The target is a UbiD family decarboxylase from Bacillota, shown here as a sequence that may be one domain of it.

Target: MAGIGDYISKTDIQLIKNKISTLQELPLETFHKNIKAISYLTYLLEKVGIKPIIVGGHAVEIYTLGQYTTVDVDIVLSGRELAREIFEELSFAKGQGFRHWYHEELGLPIEIPDDILAGSMDRIIQVTIEEGFHVYVIGIEDLILDRARAAVYWNSSGDREWSLLLMNAQYEEIDFEYLENEAKKEPDDSVFKLIIDLRNETEKYLNG
Starting binder, a nanobody: EVQLVESGGGLVQAGGSLRLSCVASGITDRSFEMAWYRQPPGNERDWVATILLGATKYADSVKGRFTVSRDNAKNTLYLQMNSLEPEDTATYYCWDSSYRIWGQGTLVTVSS

In silico complex, binder last:
């Protein structure tokens, strides 16, 4: 089985190690440090053909300018063998199974809940964090659906609030036809009704 | 080469409005975070507003009067300034956090 040395030069590995080491010294908030760290990790993962996608609470944090705060960074990725080598090379400590990684010096916990995105790969966005470094983030519509499902199926008022906040913050970027059509695919109409309610609330708020 | 060019500054009477633009060139992907700062004559640069993927945050002194927005298709950042006061007189600068670059600035003068 090919190792990361077949895809990544020692120079590139050392570059990323240096950027992570320097990152701790920058006068940046944890949110900005974490997103930069993920962009450096993404650089190496892409060298081995892995496209990590930020999902879950960290994606909410990104789309809401830190109004939502999360402890873990949730990433969907495939190719666990090569990804494991990269995490270890960058001094991430393995937690329970492959799903949990922790970088002690950065205080950065990473969770890998799945290797398949619950959403459209065509709608992920690429965001430049630093020149030459970027992250991939789940599309806003699929993220809103994720939060709306939690609000409905877990009767979570908190997740309803986050769905509304996301929709308010990202209103001009949302493809509502796609969002509403995907909501109709749920087993019943509760998620769809919630999406319509949130849209009505958002439009009144923005127009009022 | 990434560049930011501000425009829309000028002389305006108190209570008036101006819309500033910041055009980003040489960018092929969406930038993470952009902001407006201002530098009053003889003073340091002060943060005004930030936008990150559509989410916005404002300095207390401009909240409710200024609105930041971004047109990603045109790579253009806007600052709509309403109810202008003489204290808003400053050179306004656009900042891109991803490339760590400033624009040249555009002067706003608010007269009594």
């Amino acid at each position: 089985m090919a190792g990361i040395g077949d895809y990544i030069s020692k120079t590139d590995i050392q570059l990323i190690k240096n950027k992570i080491s320097t990152l701790q010294e920058l006068p940046l908030e944890t949110f900005h440090k974490n997103i930069k760290a993920i962009s450096y990790l993404t650089y190496l993962l892409e060298k081995v053909g892995i496209k990590p996608i930020i999902v879950g609470g960290h994606a909410v944090e990104i789309y809401t300018l830190g109004q939502y705060t999360t402890v873990d960074v949730d990433i969907v990725l495939s190719g666990r063998e090569l990804a494991r080598e990269i995490f270890e090379e960058l001094s991430f400590a393995k937690g329970q199974g492959f799903r949990h990684w922790y970088h002690e010096e950065l205080g950065l916990p990473i969770e890998i809940p799945d290797d398949i995105l619950a959403g459209s790969m065509d709608r992920i966005i690429q965001v430049t964090i630093e020149e030459g470094f970027h992250v991939y983030v789940i599309g806003i519509e699929d993220l809103i659906l994720d939060r709306a499902r939690a609000a409905v199926y877990w009767n979570s008022s908190g997740d309803r609030e986050w769905s509304l906040l996301l929709m308010n913050a990202q209103y001009e970027e949302i493809d509502f036809e796609y969002l509403e059509n995907e909501a109709k695919k749920e087993p019943d109409d509760s998620v769809f009704k919630l999406i319509i309610d949130l849209r009505n609330e958002t439009e009144k708020y923005l127009n009022g | 080469e990434v560049q930011l060019v501000e425009s829309g500054g000028g002389l305006v009477q108190a209570g008036g409005s101006l819309r500033l633009s910041c055009v980003a060139s040489g960018i092929t992907d969406r930038s993470f975070e952009m902001a407006w700062y201002r530098q009053p004559p003889g003073n340091e640069r002060d943060w005004v507003a930030t936008i990150l993927l559509g989410a916005t945050k404002y300095a207390d002194s401009v909240k409710g009067r200024f609105t930041v927005s971004r047109d990603n298709a045109k790579n253009t950042l806007y600052l709509q300034m309403n109810s202008l006061e003489p204290e808003d007189t400053a050179t306004y600068y656009c900042w891109d956090s991803s490339y760590r670059i400033w624009g040249q600035g555009t002067l706003v003068t608010v007269s009594s």

Every structure and every binding outcome described here was computed by a model; none was measured in an experiment.

Counting residues in order along the chain, binder position 97 falls in CDR3. What does the substitution S97->F do to the starting design?

Prediction: a large loss, so the starting design remains the current lead. S97 only just reaches I129, on a strand of the target. With F97 the model finds no binding pose it can trust, so there are no new contacts to read. A likely reason is size: phenylalanine is far bulkier than serine, and this spot may have no room for it.

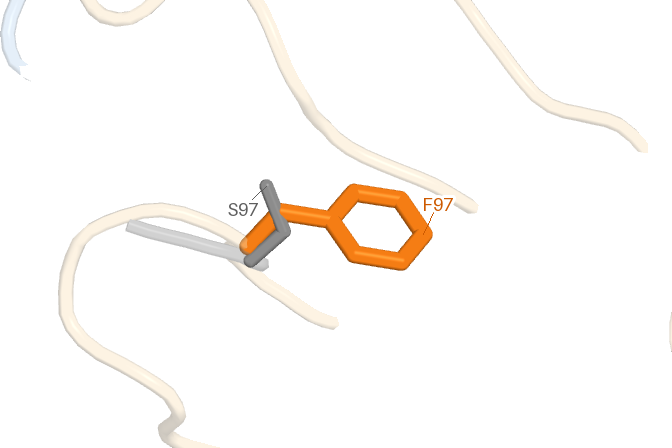
Close-up of S97->F laid onto the earlier design's pose, with the old side chain gray and the new one orange; target residues would be blue, but none is close enough to be drawn. These views use one predicted model apiece and draw its polar contacts as dashes; the description keeps to bonds found in a majority of the models.

Now take position 29, in CDR1. How does the starting design respond to D29->T?

Prediction: this candidate is predicted to bind better, and T29 is carried forward in the current lead. D29 hydrogen-bonds to the target's Q126 and packs against it. T29 keeps the packing but hydrogen-bonds to T128, further along the same stretch of strand. Threonine is uncharged yet still polar, which may be enough here, though one hydrogen bond traded for another does not fully explain a gain.

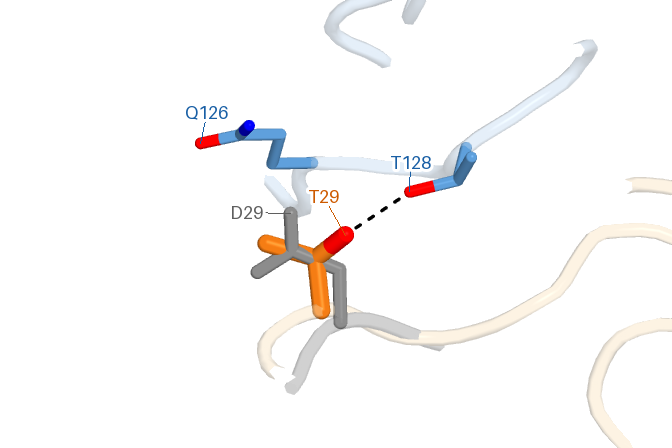
Close-up of D29->T, with target residues Q126 and T128 drawn.

Return to position 97, with T29 in place. What happens with S97->H?

Prediction: a predicted loss, and S97 stays. The slight contact with I129 disappears, and H97 makes no lasting contact of its own. Elsewhere, the binder's L52 no longer packs on F31, a target helix residue. Histidine is polar but still much larger than serine, so bulk again seems a plausible problem.

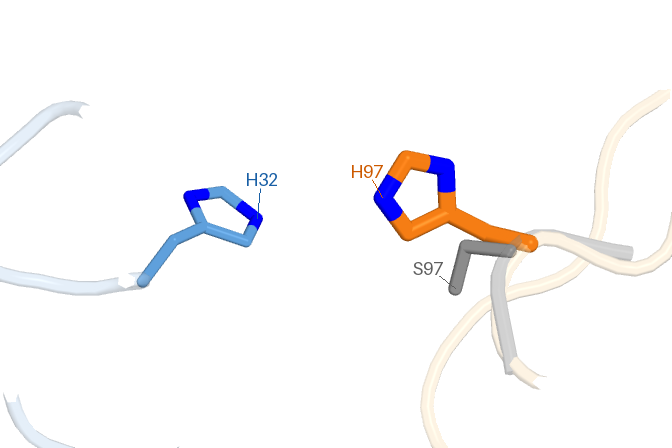
Close-up of S97->H, with target residue H32 drawn.

Position 55 lies in CDR2. What does A55->S, which adds a single hydroxyl group, do to the current lead?

Prediction: the candidate is predicted to bind worse, and A55 is kept. A55 packs on T64 and L65 of the target. S55 keeps both contacts and adds a hydrogen bond to the backbone of Y63, while neighboring L53 exchanges packing on V127 for packing on I62. The extra hydrogen bond evidently does not pay for itself in the model; perhaps a polar group is costly to bury here.

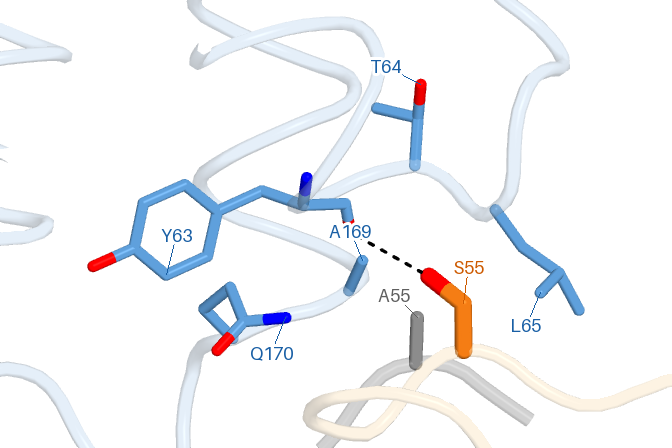
Close-up of A55->S, with target residues Y63, T64, L65, A169 and Q170 drawn.

Consider one more side chain at position 97: S97->N, which is polar and uncharged. How does it compare with the current lead?

Prediction: essentially no change, so the lead stands without it. N97 only grazes H32, where S97 only grazed I129. Around it, T29 gains packing on V127 but loses its hydrogen bond to T128, and K57 lets go of L65. Asparagine is smaller than phenylalanine or histidine, which may be why it is tolerated.

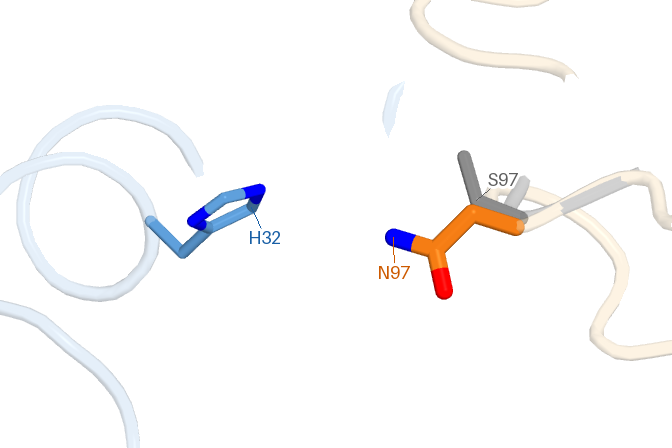
Close-up of S97->N, with target residue H32 drawn.

Position 32 is in CDR1. What if its aromatic ring is replaced by a flexible, nonpolar chain, F32->M?

Prediction: a predicted loss; F32 remains. F32 packs on F31, I35, V127 and I129, a greasy patch shared by a helix and a strand of the target. M32 keeps all of these except F31, and the backbone pairing with T128 survives. E33 also loses its hydrogen bond to H32, and L52 its packing on F31. Methionine is nonpolar too, so what seems to be missing is the flat aromatic ring.

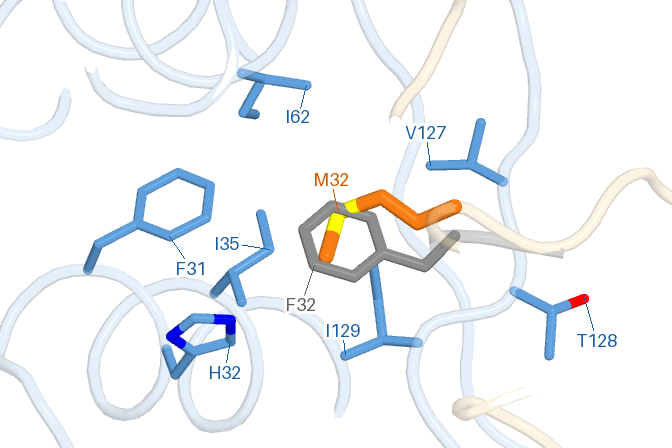
Close-up of F32->M, with target residues F31, H32, I35, I62, V127, T128 and I129 drawn.

At position 55, what does a larger nonpolar side chain do, as in A55->I?

Prediction: a large loss, and A55 stays. The alanine's packing on T64 and L65 cannot be compared with anything, because the model settles on no reliable pose for I55. The added bulk is the likely culprit, since isoleucine is as nonpolar as alanine but considerably larger.

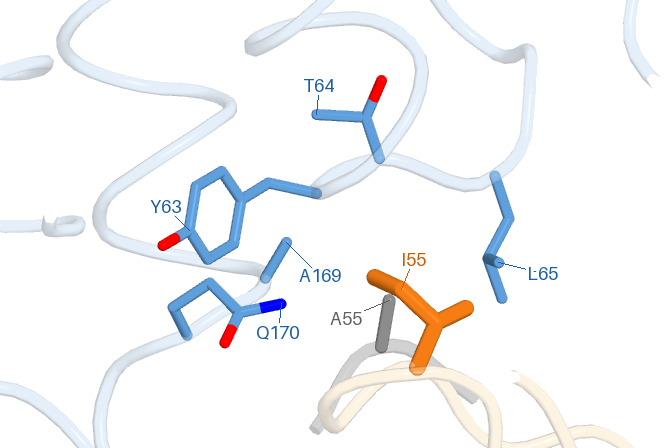
Close-up of A55->I, with target residues Y63, T64, L65, A169 and Q170 drawn.

Two CDR1 positions now change together: T29->S + F32->V. What becomes of the current lead?

Prediction: this pair is predicted to bind much worse, and neither substitution is kept. S29 still packs on Q126 and hydrogen-bonds to T128, now through its backbone as well. V32 holds V127 and I129 but loses F31 and I35. The lost packing at position 32 fits valine's smaller size, but the pair does not show how much each substitution contributes.

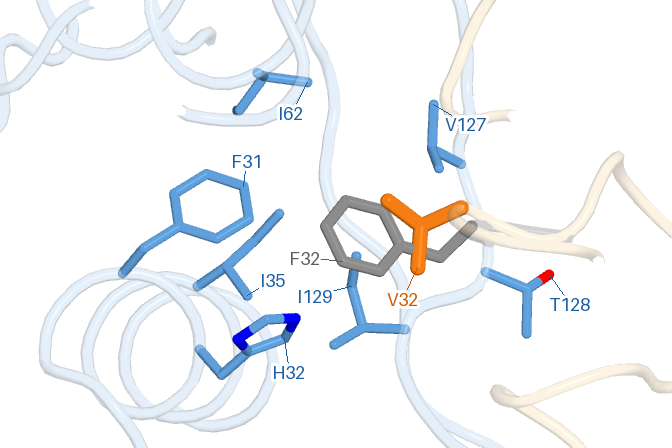
Close-up of F32->V, with target residues F31, H32, I35, I62, V127, T128 and I129 drawn.

In CDR3, what follows from trimming a large aromatic residue to a small polar one, Y99->S?

Prediction: a predicted loss, so Y99 remains. Y99 packs on T128 and on E131, a loop residue of the target; S99 has no steady contact with either. Next to it, S98 loses its hydrogen bond to the backbone of T128, and L52 its packing on F31. Serine is probably just too small to cover the surface that tyrosine covers.

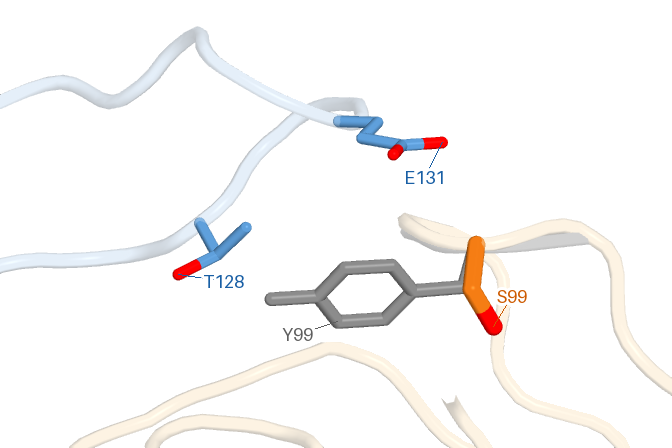
Close-up of Y99->S, with target residues T128 and E131 drawn.

Back in CDR1, S31->T adds one methyl group. Does the current lead notice?

Prediction: a large gain, and T31 joins T29 in the current lead. Its own contacts hardly differ: both serine and threonine sit at the edge of V127 and T128. Elsewhere, E33 now packs on H32 and L65, while T29 gives up its packing on Q126. These shifts look too small to account for so large an effect, so the contacts leave it largely unexplained.

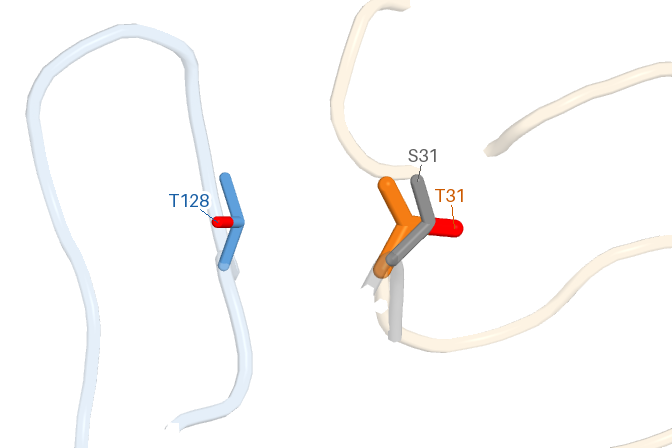
Close-up of S31->T, with target residue T128 drawn.

What does the new lead make of two nonpolar replacements in CDR1, R30->M + F32->L?

Prediction: a large loss; R30 and F32 both stay. R30 packs on I125 and V127, and M30 loses that packing while keeping the backbone pairing with T128. L32 loses F31 but holds I35, V127 and I129. E33 no longer packs on H32 or L65, and T50 no longer packs on L65. Losing the aromatic ring plausibly hurts, but the pair alone cannot divide the blame.

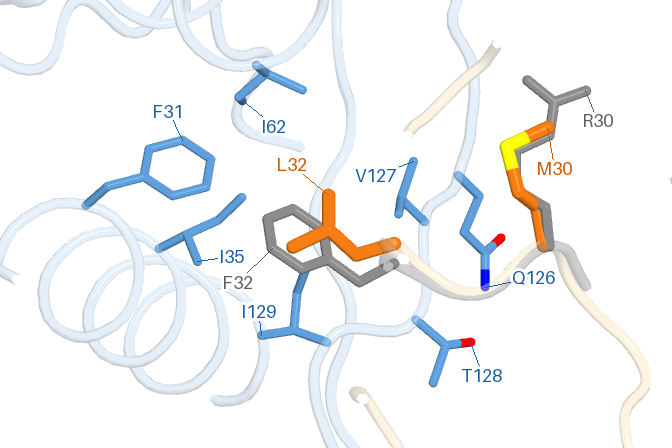
Close-up of R30->M + F32->L, with target residues F31, I35, I62, Q126, V127, T128 and I129 drawn.

What, then, does F32->L do by itself in the same lead?

Prediction: it is predicted to bind worse, though not as badly as the pair, and F32 stays. L32 again misses F31, and the packing by E33 and T50 disappears as before, while T29 regains Q126. Leucine is nonpolar but not aromatic, in line with the methionine result. The milder loss suggests that R30->M added harm of its own.

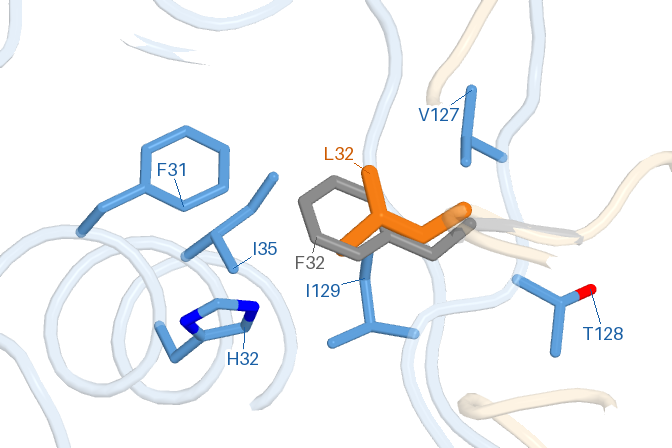
Close-up of F32->L, with target residues F31, H32, I35, V127, T128 and I129 drawn.

The lead now carries T31. Does that alter the answer for S97->F?

Prediction: no, the loss is again large, and S97 stays. As in the starting design, S97 only brushes I129, and F97 leaves the model without a dependable pose. The bulk of the ring remains the simplest explanation.

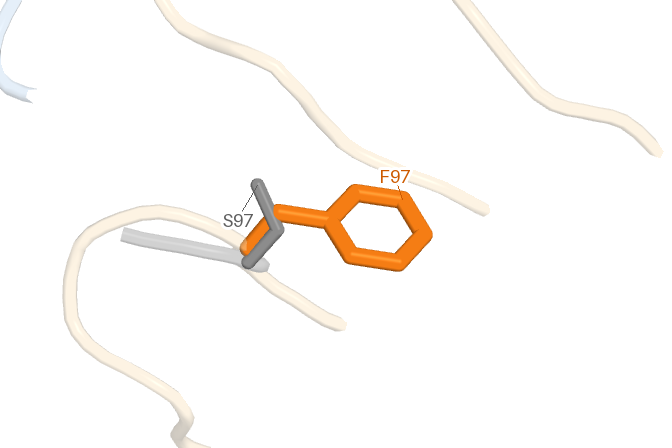
Close-up of S97->F laid onto the earlier design's pose; no target residue is close enough to be drawn.

Next, one substitution removes a negative charge in CDR1 and another brings a positive one into CDR2: E33->T + L52->R. What is the result?

Prediction: the pair is predicted to bind much worse, and the lead keeps E33 and L52. E33 hydrogen-bonds to H32 and packs on H32 and L65; L52 packs on I62 and L65. No trustworthy pose emerges for the pair. Placing a charged arginine against nonpolar I62 and L65 is a likely problem, but the two effects are not separated.

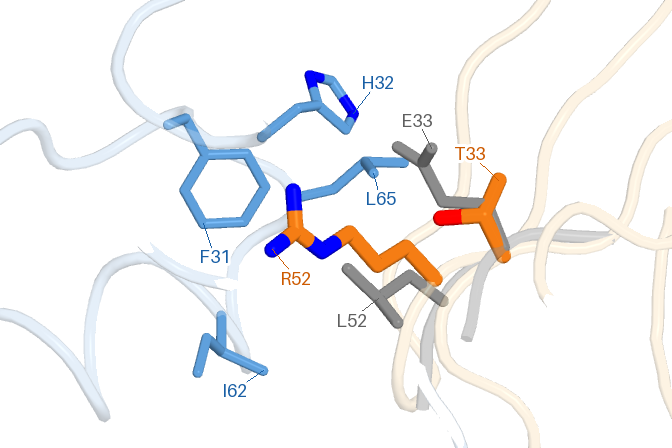
Close-up of E33->T + L52->R laid onto the earlier design's pose, with target residues F31, H32, I62 and L65 drawn.

What if position 29 returns to aspartate while a CDR3 residue also changes, T29->D + R100->N?

Prediction: a predicted gain, and both substitutions enter the current lead, alongside T31. D29 hydrogen-bonds to T128, just as T29 did. Neither R100 nor N100 has a steady target contact, and Y99 loses its packing on T128. The contacts do not explain the improvement, nor can it be assigned to either substitution.

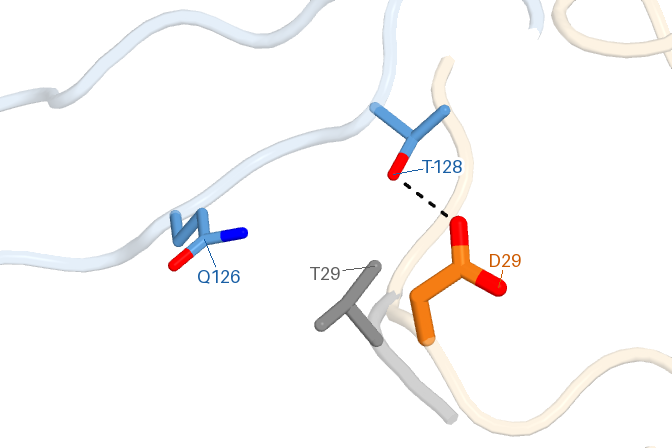
Close-up of T29->D, with target residues Q126 and T128 drawn.

Finally, how does this lead take T31->N + S98->V, one substitution in CDR1 and one in CDR3?

Prediction: a large loss, so T31 and S98 stay. N31 sits at the edge of V127 and T128, as T31 did. S98 hydrogen-bonds to the backbone of T128 and pairs backbone to backbone with E131; V98 has neither bond and only packs on T128 and E130. R30 also loses I125. Valine's side chain cannot hydrogen-bond, which may matter most, though the pair leaves this unproven.

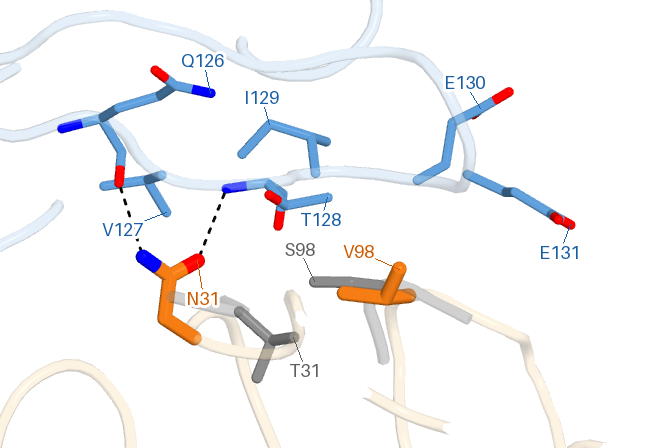
Close-up of T31->N + S98->V, with target residues Q126, V127, T128, I129, E130 and E131 drawn.

The best design overall is therefore the lead formed by T29->D + R100->N. Since position 29 is back to aspartate, it differs from the starting design only by S31->T and R100->N, and it is predicted to bind much better.

Final design: EVQLVESGGGLVQAGGSLRLSCVASGITDRTFEMAWYRQPPGNERDWVATILLGATKYADSVKGRFTVSRDNAKNTLYLQMNSLEPEDTATYYCWDSSYNIWGQGTLVTVSS

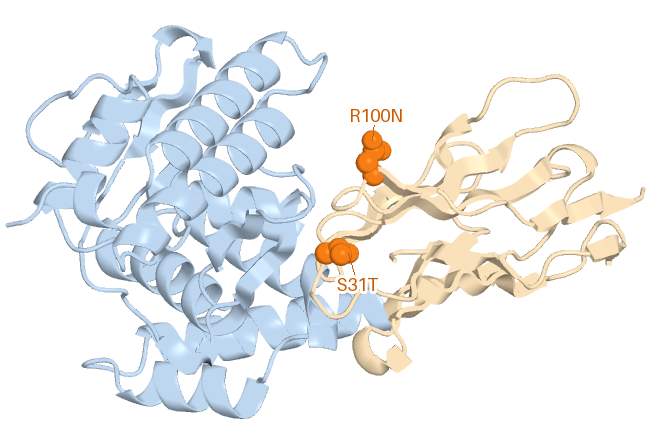
The whole final complex, with the target pale blue, the binder pale orange, and the side chains that differ from the start, T31 and N100, as orange spheres.

What does this target want from a binder? The predictions favor an aromatic residue at position 32, where F32 covers F31, I35, V127 and I129; methionine and leucine each fell short alone, and valine did so in a pair. They favor nonpolar side chains at 52 and 53, facing F31, I62, L65, Y63, I125 and V127, although L53 was never varied and L52 only alongside E33. Position 55 wants something both small and nonpolar: alanine did better than serine or isoleucine.

Along the target strand, Y99 offers useful breadth, and S98 a hydrogen bond that is probably worth keeping. R30 appears to help through its packing, and E33 through H32, but with less certainty. Position 29 accepts threonine or aspartate, both able to hydrogen-bond to T128. Threonine is favored over serine at 31, for reasons the contacts do not reveal, and the value of N100 is unsettled. What to avoid is clearest at 97, where large rings are predicted to hurt and only small polar residues are tolerated. Placing charge against the I62 and L65 patch also looks unwise.